# Mutations at the interface of a nanobody and an SprT-like protein

The starting design was a 117-residue nanobody (VHH) modelled against an SprT-like domain-containing protein from Nitrosopumilales, whose sequence here may represent a single domain. All structures and outcomes were computed, so the rankings reflect predictions and not measured affinities.

Target: MNAQFIDRTIRKWKTRLFIKKPVFWTTDFKIWKQLGGIKIRFNSKQVWGSIHTPQNIVFINLKKNGTQEELEDTIIHELIHAKYPKLSEKKLKEKIVRITKIKYAD

Starting nanobody: DVQLVESGGGVVQPGGSLRLSCVASGYAFSLYSFGWYRQAPGKEREKVAHIATSGDTQYADSAKGRFTISRDESKNTVYLQMNSLRPEDTAAYYCRARRAILREEYWGQGTLVTVSS

Backbone model:
């Protein structure tokens, strides 16, 4: 069941990233829109996840993320948005690359 | 950016085999997961097979037991070996490279597979 994996993954990476604010998630796109979330961009290169930074609610599209590797990677990406809500996407990717290197080095 | 070029499509009789190749150019092949997708005319594109950066594989139910996805790091190439082909496997086949942690997704232009008598 994906819900237990998502919960564990969010808890793990909140700890690793020192995120103290609550983080919530939904896989329901209609709920995401009702909470004022940004609609998934029309660009087909957008990944399955998005985040609503005022409330730290993460949308996760399970149809686009069929493996635990994909789910974890997308969760990490959105949590880093939660931690650094004002960073440009370019600078945020630089942070992710550093975190990925730390993960791979061990 | 990653560029993907598929090849190996063609016309084959039912029961035949084809091997599709997807040559990836660009940055750091080992950091990407790959998938094969297919789309028949008038139908939605569907996942056929996936291979993670770890080498772990997943298959759609329609492909299990007949198709094998693999990756060759030395050639920056992903393969789809398709055996026991059926007319319903007729479609354009697309390679997808993905690095989900960076929201990166790249598609090839596709290669056509036709299974007919």
């Amino acid at each position: 069941m994906n819900a237990q994996f998502i919960d564990r993954t969010i808890r793990k990476w909140k700890t690793r990233l020192f995120i103290k604010k609550p983080v919530f998630w939904t896989t329901d796109f209609k709920i995401w829109k009702q909470l004022g979330g940004i609609k998934i961009r029309f660009n087909s290169k957008q990944v399955w996840g998005s985040i609503h930074t005022p409330q730290n609610i993460v949308f996760i599209n399970l149809k686009k993320n069929g493996t635990q590797e994909e789910l974890e990677d997308t969760i990490i990406h959105e949590l880093i948005h939660a931690k650094y809500p004002k960073l440009s996407e370019k600078k945020l990717k630089e942070k992710i690359v550093r975190i990925t290197k730390i993960k791979y080095a061990d | 950016d990653v560029q993907l070029v598929e090849s190996g499509g063609g016309v084959v009789q039912p029961g035949g085999s084809l091997r599709l190749s997807c040559v990836a150019s660009g940055y750091a092949f080992s950091l990407y997961s790959f998938g094969w997708y297919r789309q028949a005319p008038g139908k939605e594109r569907e996942k056929v097979a996936h291979i993670a950066t770890s080498g772990d594989t997943q298959y759609a139910d329609s492909a299990k037991g007949r198709f094998t996805i693999s990756r060759d790091e030395s050639k920056n190439t992903v393969y789809l070996q398709m055996n026991s082909l059926r007319p319903e496997d007729t479609a354009a086949y697309y390679c997808r490279a993905r690095r989900a942690i960076l929201r990166e997704e790249y598609w090839g232009q596709g290669t056509l597979v036709t299974v007919s008598s």

Residues are numbered sequentially along each chain, without an antibody numbering scheme.

The nanobody sat on a largely helical surface, mainly through CDR3. In that loop, Arg96 and Arg98 formed salt bridges with target Glu70, and Arg98 also reached target Trp48, Lys64 and Asn65. Binder Ile101 packed against target Asp73, Ile76 and Ile96, Leu102 lay against target Lys93 and Ile96, and Arg103 engaged target His77 and Glu78. From CDR2, Thr53 hydrogen-bonded to target Glu69 and Gln58 to the backbone of target Gly66.

Each candidate was built on, and compared with, the best design so far, called the baseline.

## Ala100→Pro

The CDR3 mutation Ala100→Pro ranked worse than the starting design. Alanine had only grazed target Glu70, Asp73 and Thr74, whereas proline packed against Trp48, Glu70 and Asp73. However, binder Arg98 lost its hydrogen bond to target Asn65. Proline restricts the backbone, and it may have gained its packing by disturbing the loop.

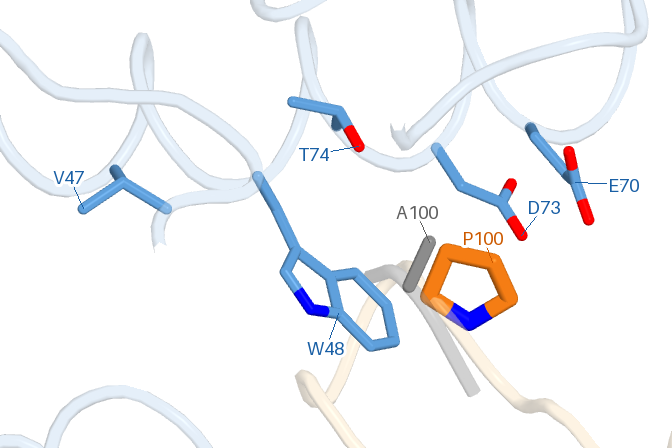
Ala100→Pro near target Trp48, Glu70, Asp73 and Thr74, with the old side chain gray, the new one orange and target residues blue. The close-ups each come from a single predicted structure, whose polar contacts are dashed; only those that persist from model to model count as bonds in the text.

## Arg103→Leu

Replacing CDR3 Arg103 with leucine produced a large predicted loss. Arginine had packed and hydrogen-bonded against target His77 and formed a salt bridge with Glu78. Leucine can supply neither polar interaction, a plausible cause, although the candidate could not be placed reliably enough to inspect its contacts.

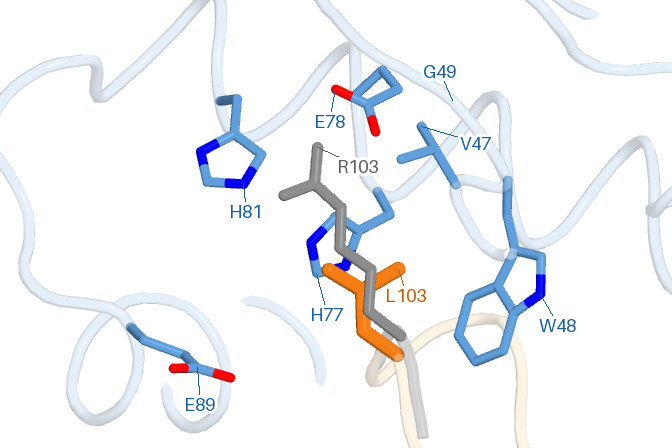
Arg103→Leu beside target Trp48, His77 and Glu78.

## Leu102→Ile and Arg103→Phe

With Leu102→Ile and Arg103→Phe together, predicted binding was much weaker. Binder Ile102 still touched target Ile96 but lost the packing and backbone hydrogen bond to Lys93. Phe103 lay against target Trp48, Thr74 and His77, without the hydrogen bond to His77 or the salt bridge to Glu78. Aromatic packing apparently did not compensate, but the two mutations' effects could not be separated.

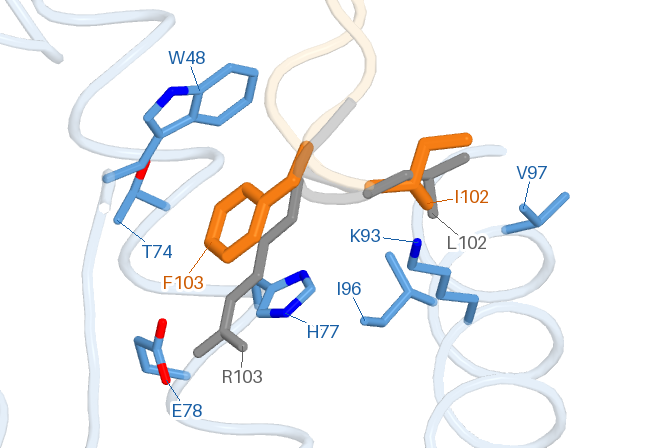
Leu102→Ile and Arg103→Phe among target Trp48, His77, Glu78, Lys93 and Ile96.

## Leu102→Val and Arg103→Lys

The pair Leu102→Val and Arg103→Lys gave a predicted gain. Valine kept the packing against target Lys93 and Ile96, though the backbone hydrogen bond was lost. Lysine preserved the salt bridge to target Glu78 and the packing on His77, while giving up the hydrogen bond to that histidine. It added packing on Trp48, a hydrogen bond to the Gly49 backbone, and another from its own backbone to Lys45.

Elsewhere, binder Glu104 gained packing and a salt bridge with target Lys93, and binder Leu31 met target Tyr104. Smaller side chains that retained their hydrophobic or positive character may have let the loop settle better. Neither mutation could be credited alone, and both entered the baseline.

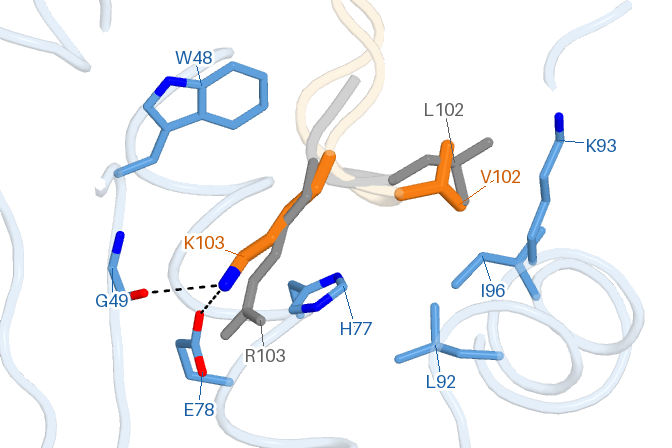
Leu102→Val and Arg103→Lys with target Trp48, Gly49, His77, Glu78, Lys93 and Ile96.

## Arg96→Asn and Glu104→Thr

Combining Arg96→Asn and Glu104→Thr in CDR3 left the ranking essentially unchanged. Binder Asn96 had no stable contact in place of the salt bridge to target Glu70, and Thr104 gave up target Lys93, only brushing Trp48. Binder Ala100 gained packing on target Trp48 and Glu70, but Arg98 lost its bond to target Asn65 and approached the like-charged Lys64. Binder Leu31 and Glu105 also lost packing. The contacts did not explain why so much was tolerated, and the baseline was retained.

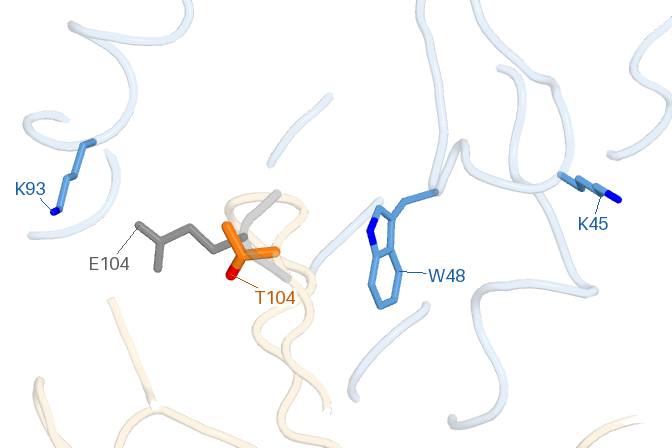
Glu104→Thr near target Lys45, Trp48 and Lys93.

## Arg99→Phe

The candidate carrying Arg99→Phe in CDR3 ranked far worse. Arginine had made only glancing contact with target Lys93, Ile96 and Tyr104, and phenylalanine made none that persisted. Binder Ala100 gained packing on target Trp48, but Leu31 lost target Tyr104 and Arg98 lost target Asn65. Similar shifts had accompanied the preceding neutral result, so they hardly explained this one. Arg99 may have supported the loop's shape or contributed favorable charge.

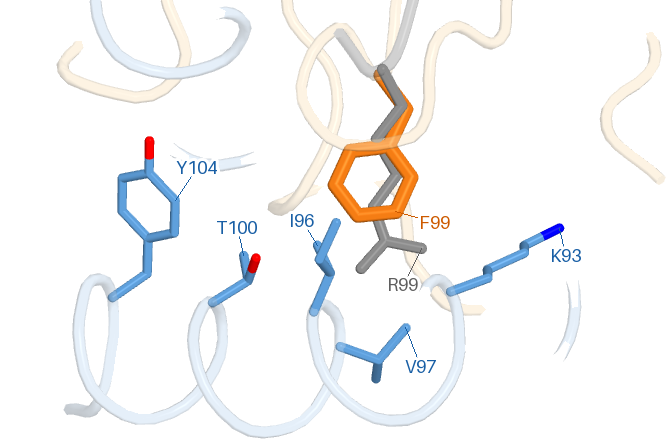
Arg99→Phe near target Lys93, Ile96 and Tyr104.

## Leu31→Arg

In CDR1, Leu31→Arg strengthened predicted binding. Leucine had packed only against target Tyr104. Arginine kept that contact and added packing and a salt bridge with Asp106, the last residue of the target sequence. Its long side chain seemed suited to lying along the aromatic ring while bringing a positive charge to the acid beyond. The mutation was carried into the baseline.

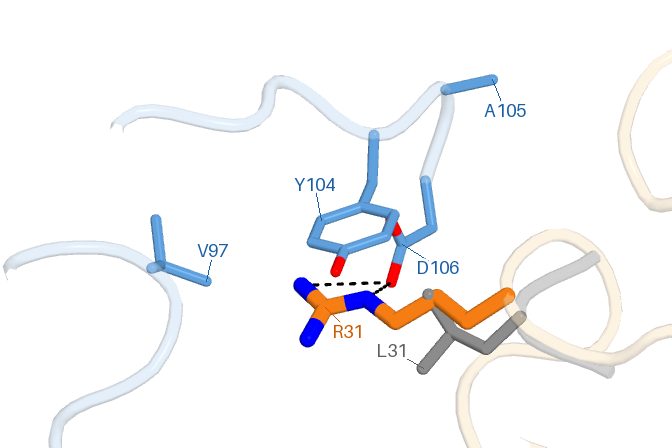
Leu31→Arg beside target Tyr104, Ala105 and Asp106.

## Arg31→Lys and Arg98→Asn

A large predicted loss followed Arg31→Lys combined with Arg98→Asn. Although still positive, binder Lys31 held neither target Tyr104 nor Asp106. Binder Asn98 packed on target Trp48 and hydrogen-bonded to Glu70, but lacked the salt bridge and the bonds to Lys64 and Asn65. New packing by binder Ala100 and a salt bridge from binder Glu105 to target Lys64 did not make up the difference. Either mutation, or both, could have been responsible.

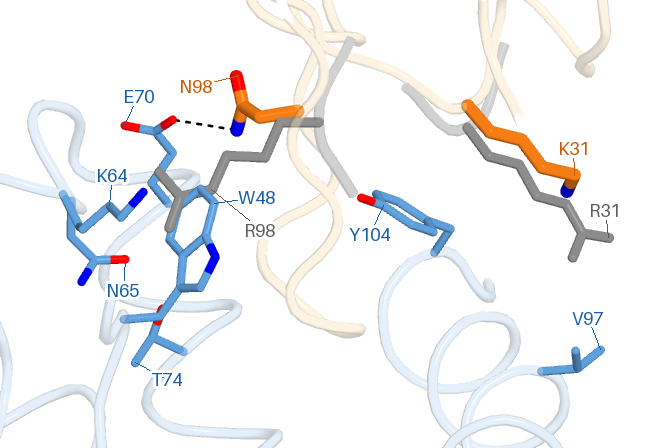
Arg31→Lys and Arg98→Asn with target Trp48, Lys64, Asn65, Glu70 and Tyr104.

## Ile101→His

Ile101→His in CDR3 ranked far below the baseline. Isoleucine had packed against target Asp73, Ile76 and Ile96, with its backbone hydrogen-bonded to His77. No dependable binding arrangement emerged for histidine. A flat, polar ring was probably a poor match for a site lined partly by aliphatic side chains.

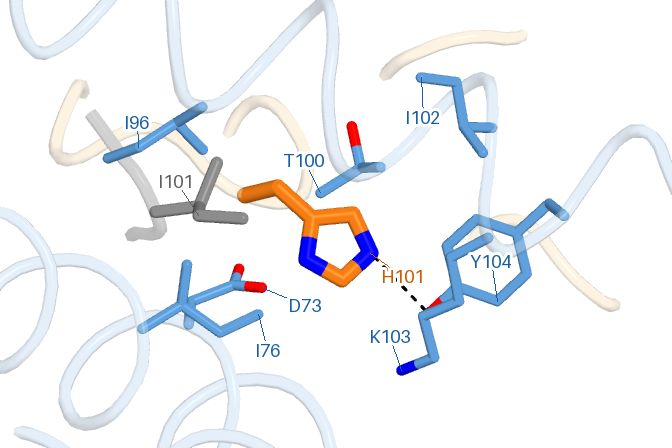
Ile101→His among target Asp73, Ile76, Ile96 and Thr100.

## Ala100→Glu

Predicted binding was also much weaker with Ala100→Glu. The binder's alanine had sat lightly against target Trp48, Glu70, Asp73 and Thr74, and the mutant's placement was too uncertain to describe. Glutamate would have brought bulk and negative charge close to target acids. Together with the proline result, this suggested that the position favored a small, neutral residue that left the backbone unrestricted.

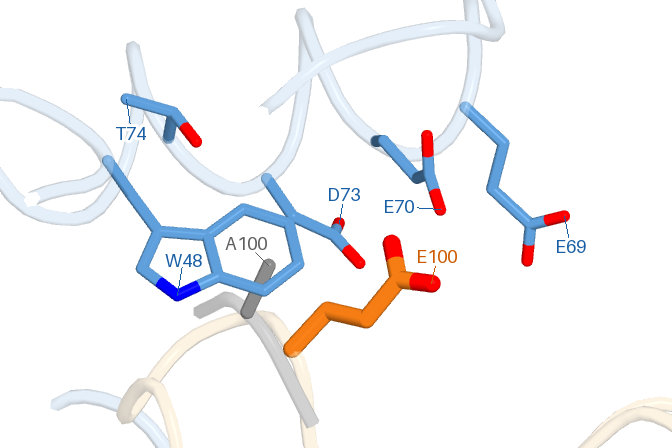
Ala100→Glu near target Trp48, Glu70, Asp73 and Thr74.

## Arg31→Val

The mutation Arg31→Val ranked worse. Valine packed on target Tyr104, as leucine had, but lost both the packing and the salt bridge with Asp106. This supported the inference that arginine's advantage lay in reaching the aspartate, which the lysine in the earlier pair had also failed to do.

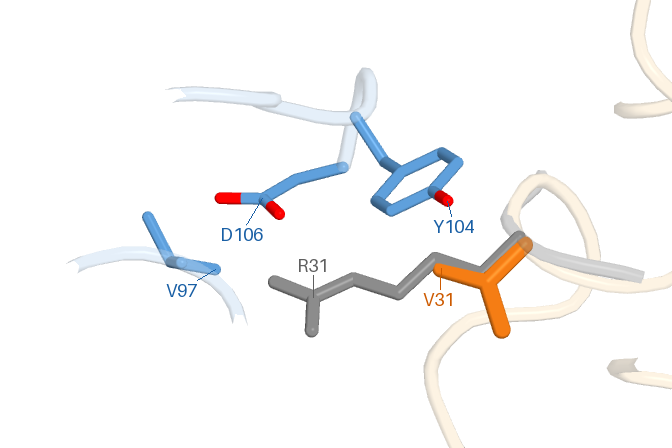
Arg31→Val beside target Val97, Tyr104 and Asp106.

## Arg98→Ser

On its own, Arg98→Ser caused a large predicted loss. Like asparagine, serine touched target Trp48 and hydrogen-bonded to Glu70, without the salt bridge or the bonds to Lys64 and Asn65. Binder Ser33 and Ala52 gained contacts with target Glu69, and binder Lys47 with the Gly66 backbone, while Glu105 left target Trp48. The site appeared to need arginine's reach and charge, which let it join several partners at once.

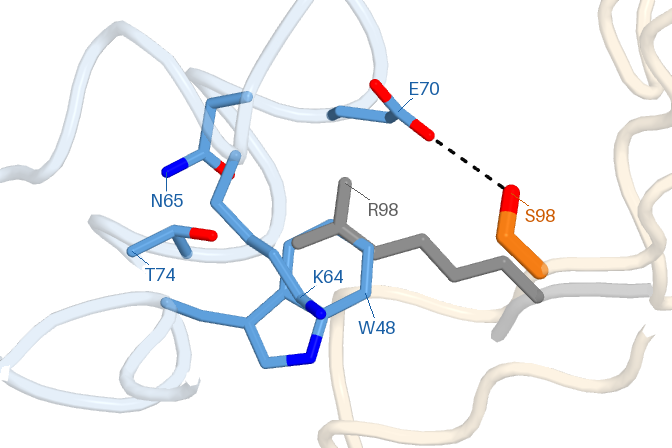
Arg98→Ser with target Trp48, Lys64, Asn65 and Glu70.

## Lys103→Leu

Lys103→Leu weakened predicted binding. Leucine retained the packing on target Trp48 and His77, and binder Ala100 gained contact with Trp48, but the hydrogen bond to target Gly49 and the salt bridge to Glu78 disappeared. The penalty was milder than for Arg103→Leu in the starting design. Both results pointed to the value of a positive group near Glu78.

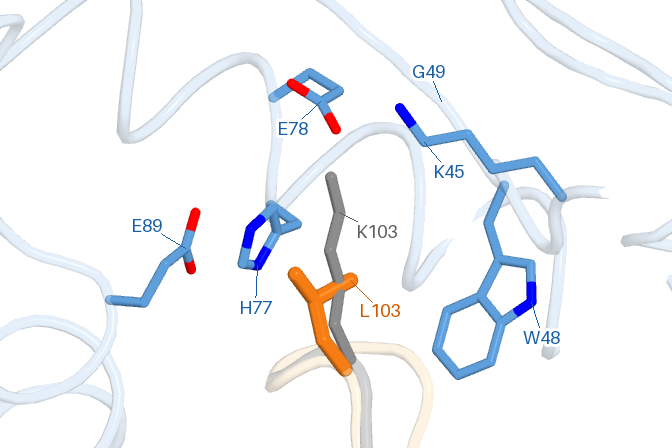
Lys103→Leu among target Trp48, Gly49, His77 and Glu78.

## Gln58→Tyr and Arg96→Tyr

Introducing Gln58→Tyr in CDR2 and Arg96→Tyr in CDR3 made the candidate rank far worse. Binder Tyr58 lost the hydrogen bond to the target Gly66 backbone and found no lasting partner. Tyr96 exchanged the salt bridge to target Glu70 for slight contact with Trp48, and binder His50 lost its packing on target Thr67. Since that salt bridge had earlier been removed without a net penalty, aromatic bulk or the loss of Gln58 may have mattered more, though neither mutation was isolated.

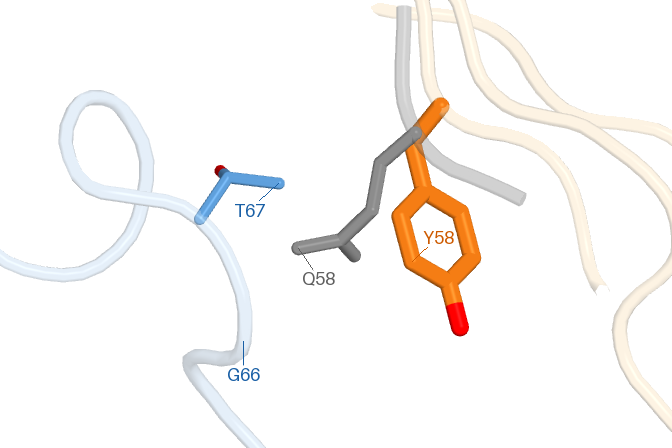
Gln58→Tyr near target Gly66 and Thr67.

## Glu104→Val

Glu104→Val resulted in a large predicted loss. The binder's glutamate had packed against target Lys93 and formed a salt bridge with it, whereas valine only skimmed Lys93 and Trp48. Yet the similarly shaped threonine had been tolerated alongside Arg96→Asn in an earlier baseline, so the missing bridge was an incomplete explanation. Polarity may have mattered here, or the accompanying mutation may have masked a cost.

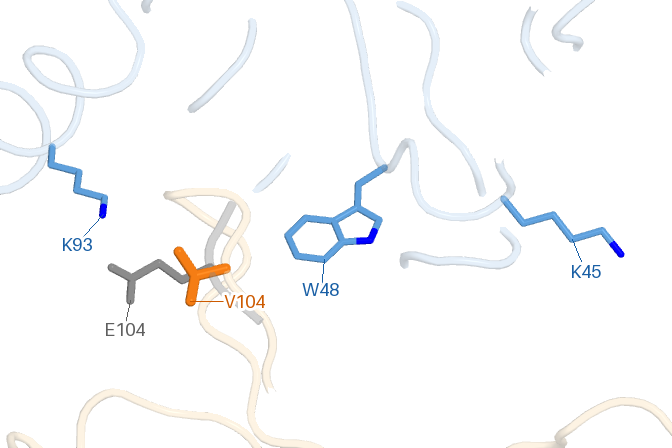
Glu104→Val near target Lys45, Trp48 and Lys93.

## Thr53→Lys and Glu104→Gln

The candidate with Thr53→Lys in CDR2 and Glu104→Gln in CDR3 ranked worse. Binder Lys53 kept the packing and backbone hydrogen bond to target Glu69, but traded threonine's side-chain hydrogen bond for a salt bridge with Asp73. Gln104 still packed on target Lys93, without the charge pairing. Binder Arg31 and Arg99 gained hydrogen bonds to the backbone of target Asp106 and Ala105, respectively, although Arg99 also came near the positive Lys93. The new bonds apparently did not offset these costs, and the loss could not be assigned to one mutation.

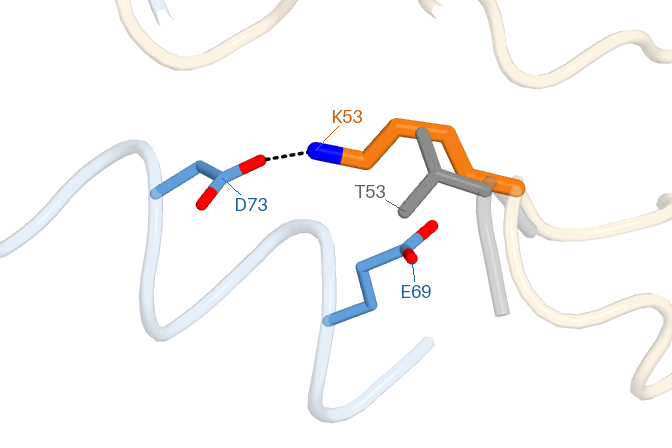
Thr53→Lys beside target Glu69 and Asp73.

## The resulting design and the target's preferences

The best design overall carried Leu31→Arg, Leu102→Val and Arg103→Lys. It ranked far better than the starting design, and its interface was predicted with confidence.

Final nanobody: DVQLVESGGGVVQPGGSLRLSCVASGYAFSRYSFGWYRQAPGKEREKVAHIATSGDTQYADSAKGRFTISRDESKNTVYLQMNSLRPEDTAAYYCRARRAIVKEEYWGQGTLVTVSS

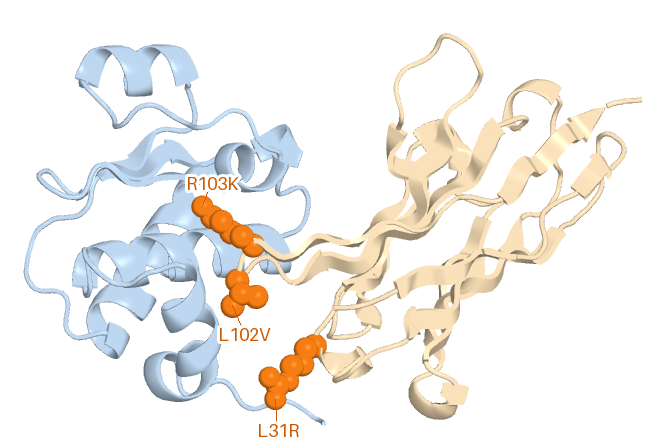
The final complex, with the target pale blue, the nanobody pale orange and the side chains that differ from the start as orange spheres.

The predictions favored an aliphatic center surrounded by well-placed charges. At the center, binder Ile101 packed against target Ile76 and Ile96, and Val102 against Lys93 and Ile96. Around it, the preferred binder residues were arginine at 98 for target Glu70, Lys64 and Asn65, a positive side chain at 103 for Glu78 (lysine, as paired with Val102), and arginine at 31 for Tyr104 and Asp106. Glutamate at binder position 104 suited target Lys93, although the evidence for its charge was mixed, as it was for binder Arg96. Thr53 and Gln58 supplied hydrogen bonds from CDR2 but were never varied alone.

The predictions also favored keeping binder Ala100 and Arg99, despite their sparse contacts. They argued against proline or glutamate at 100, phenylalanine at 99, histidine at 101 and short polar residues at 98. Above all, they consistently disfavored trading the charged side chains at 31, 103 and 104 for purely hydrophobic ones, even where the packing survived.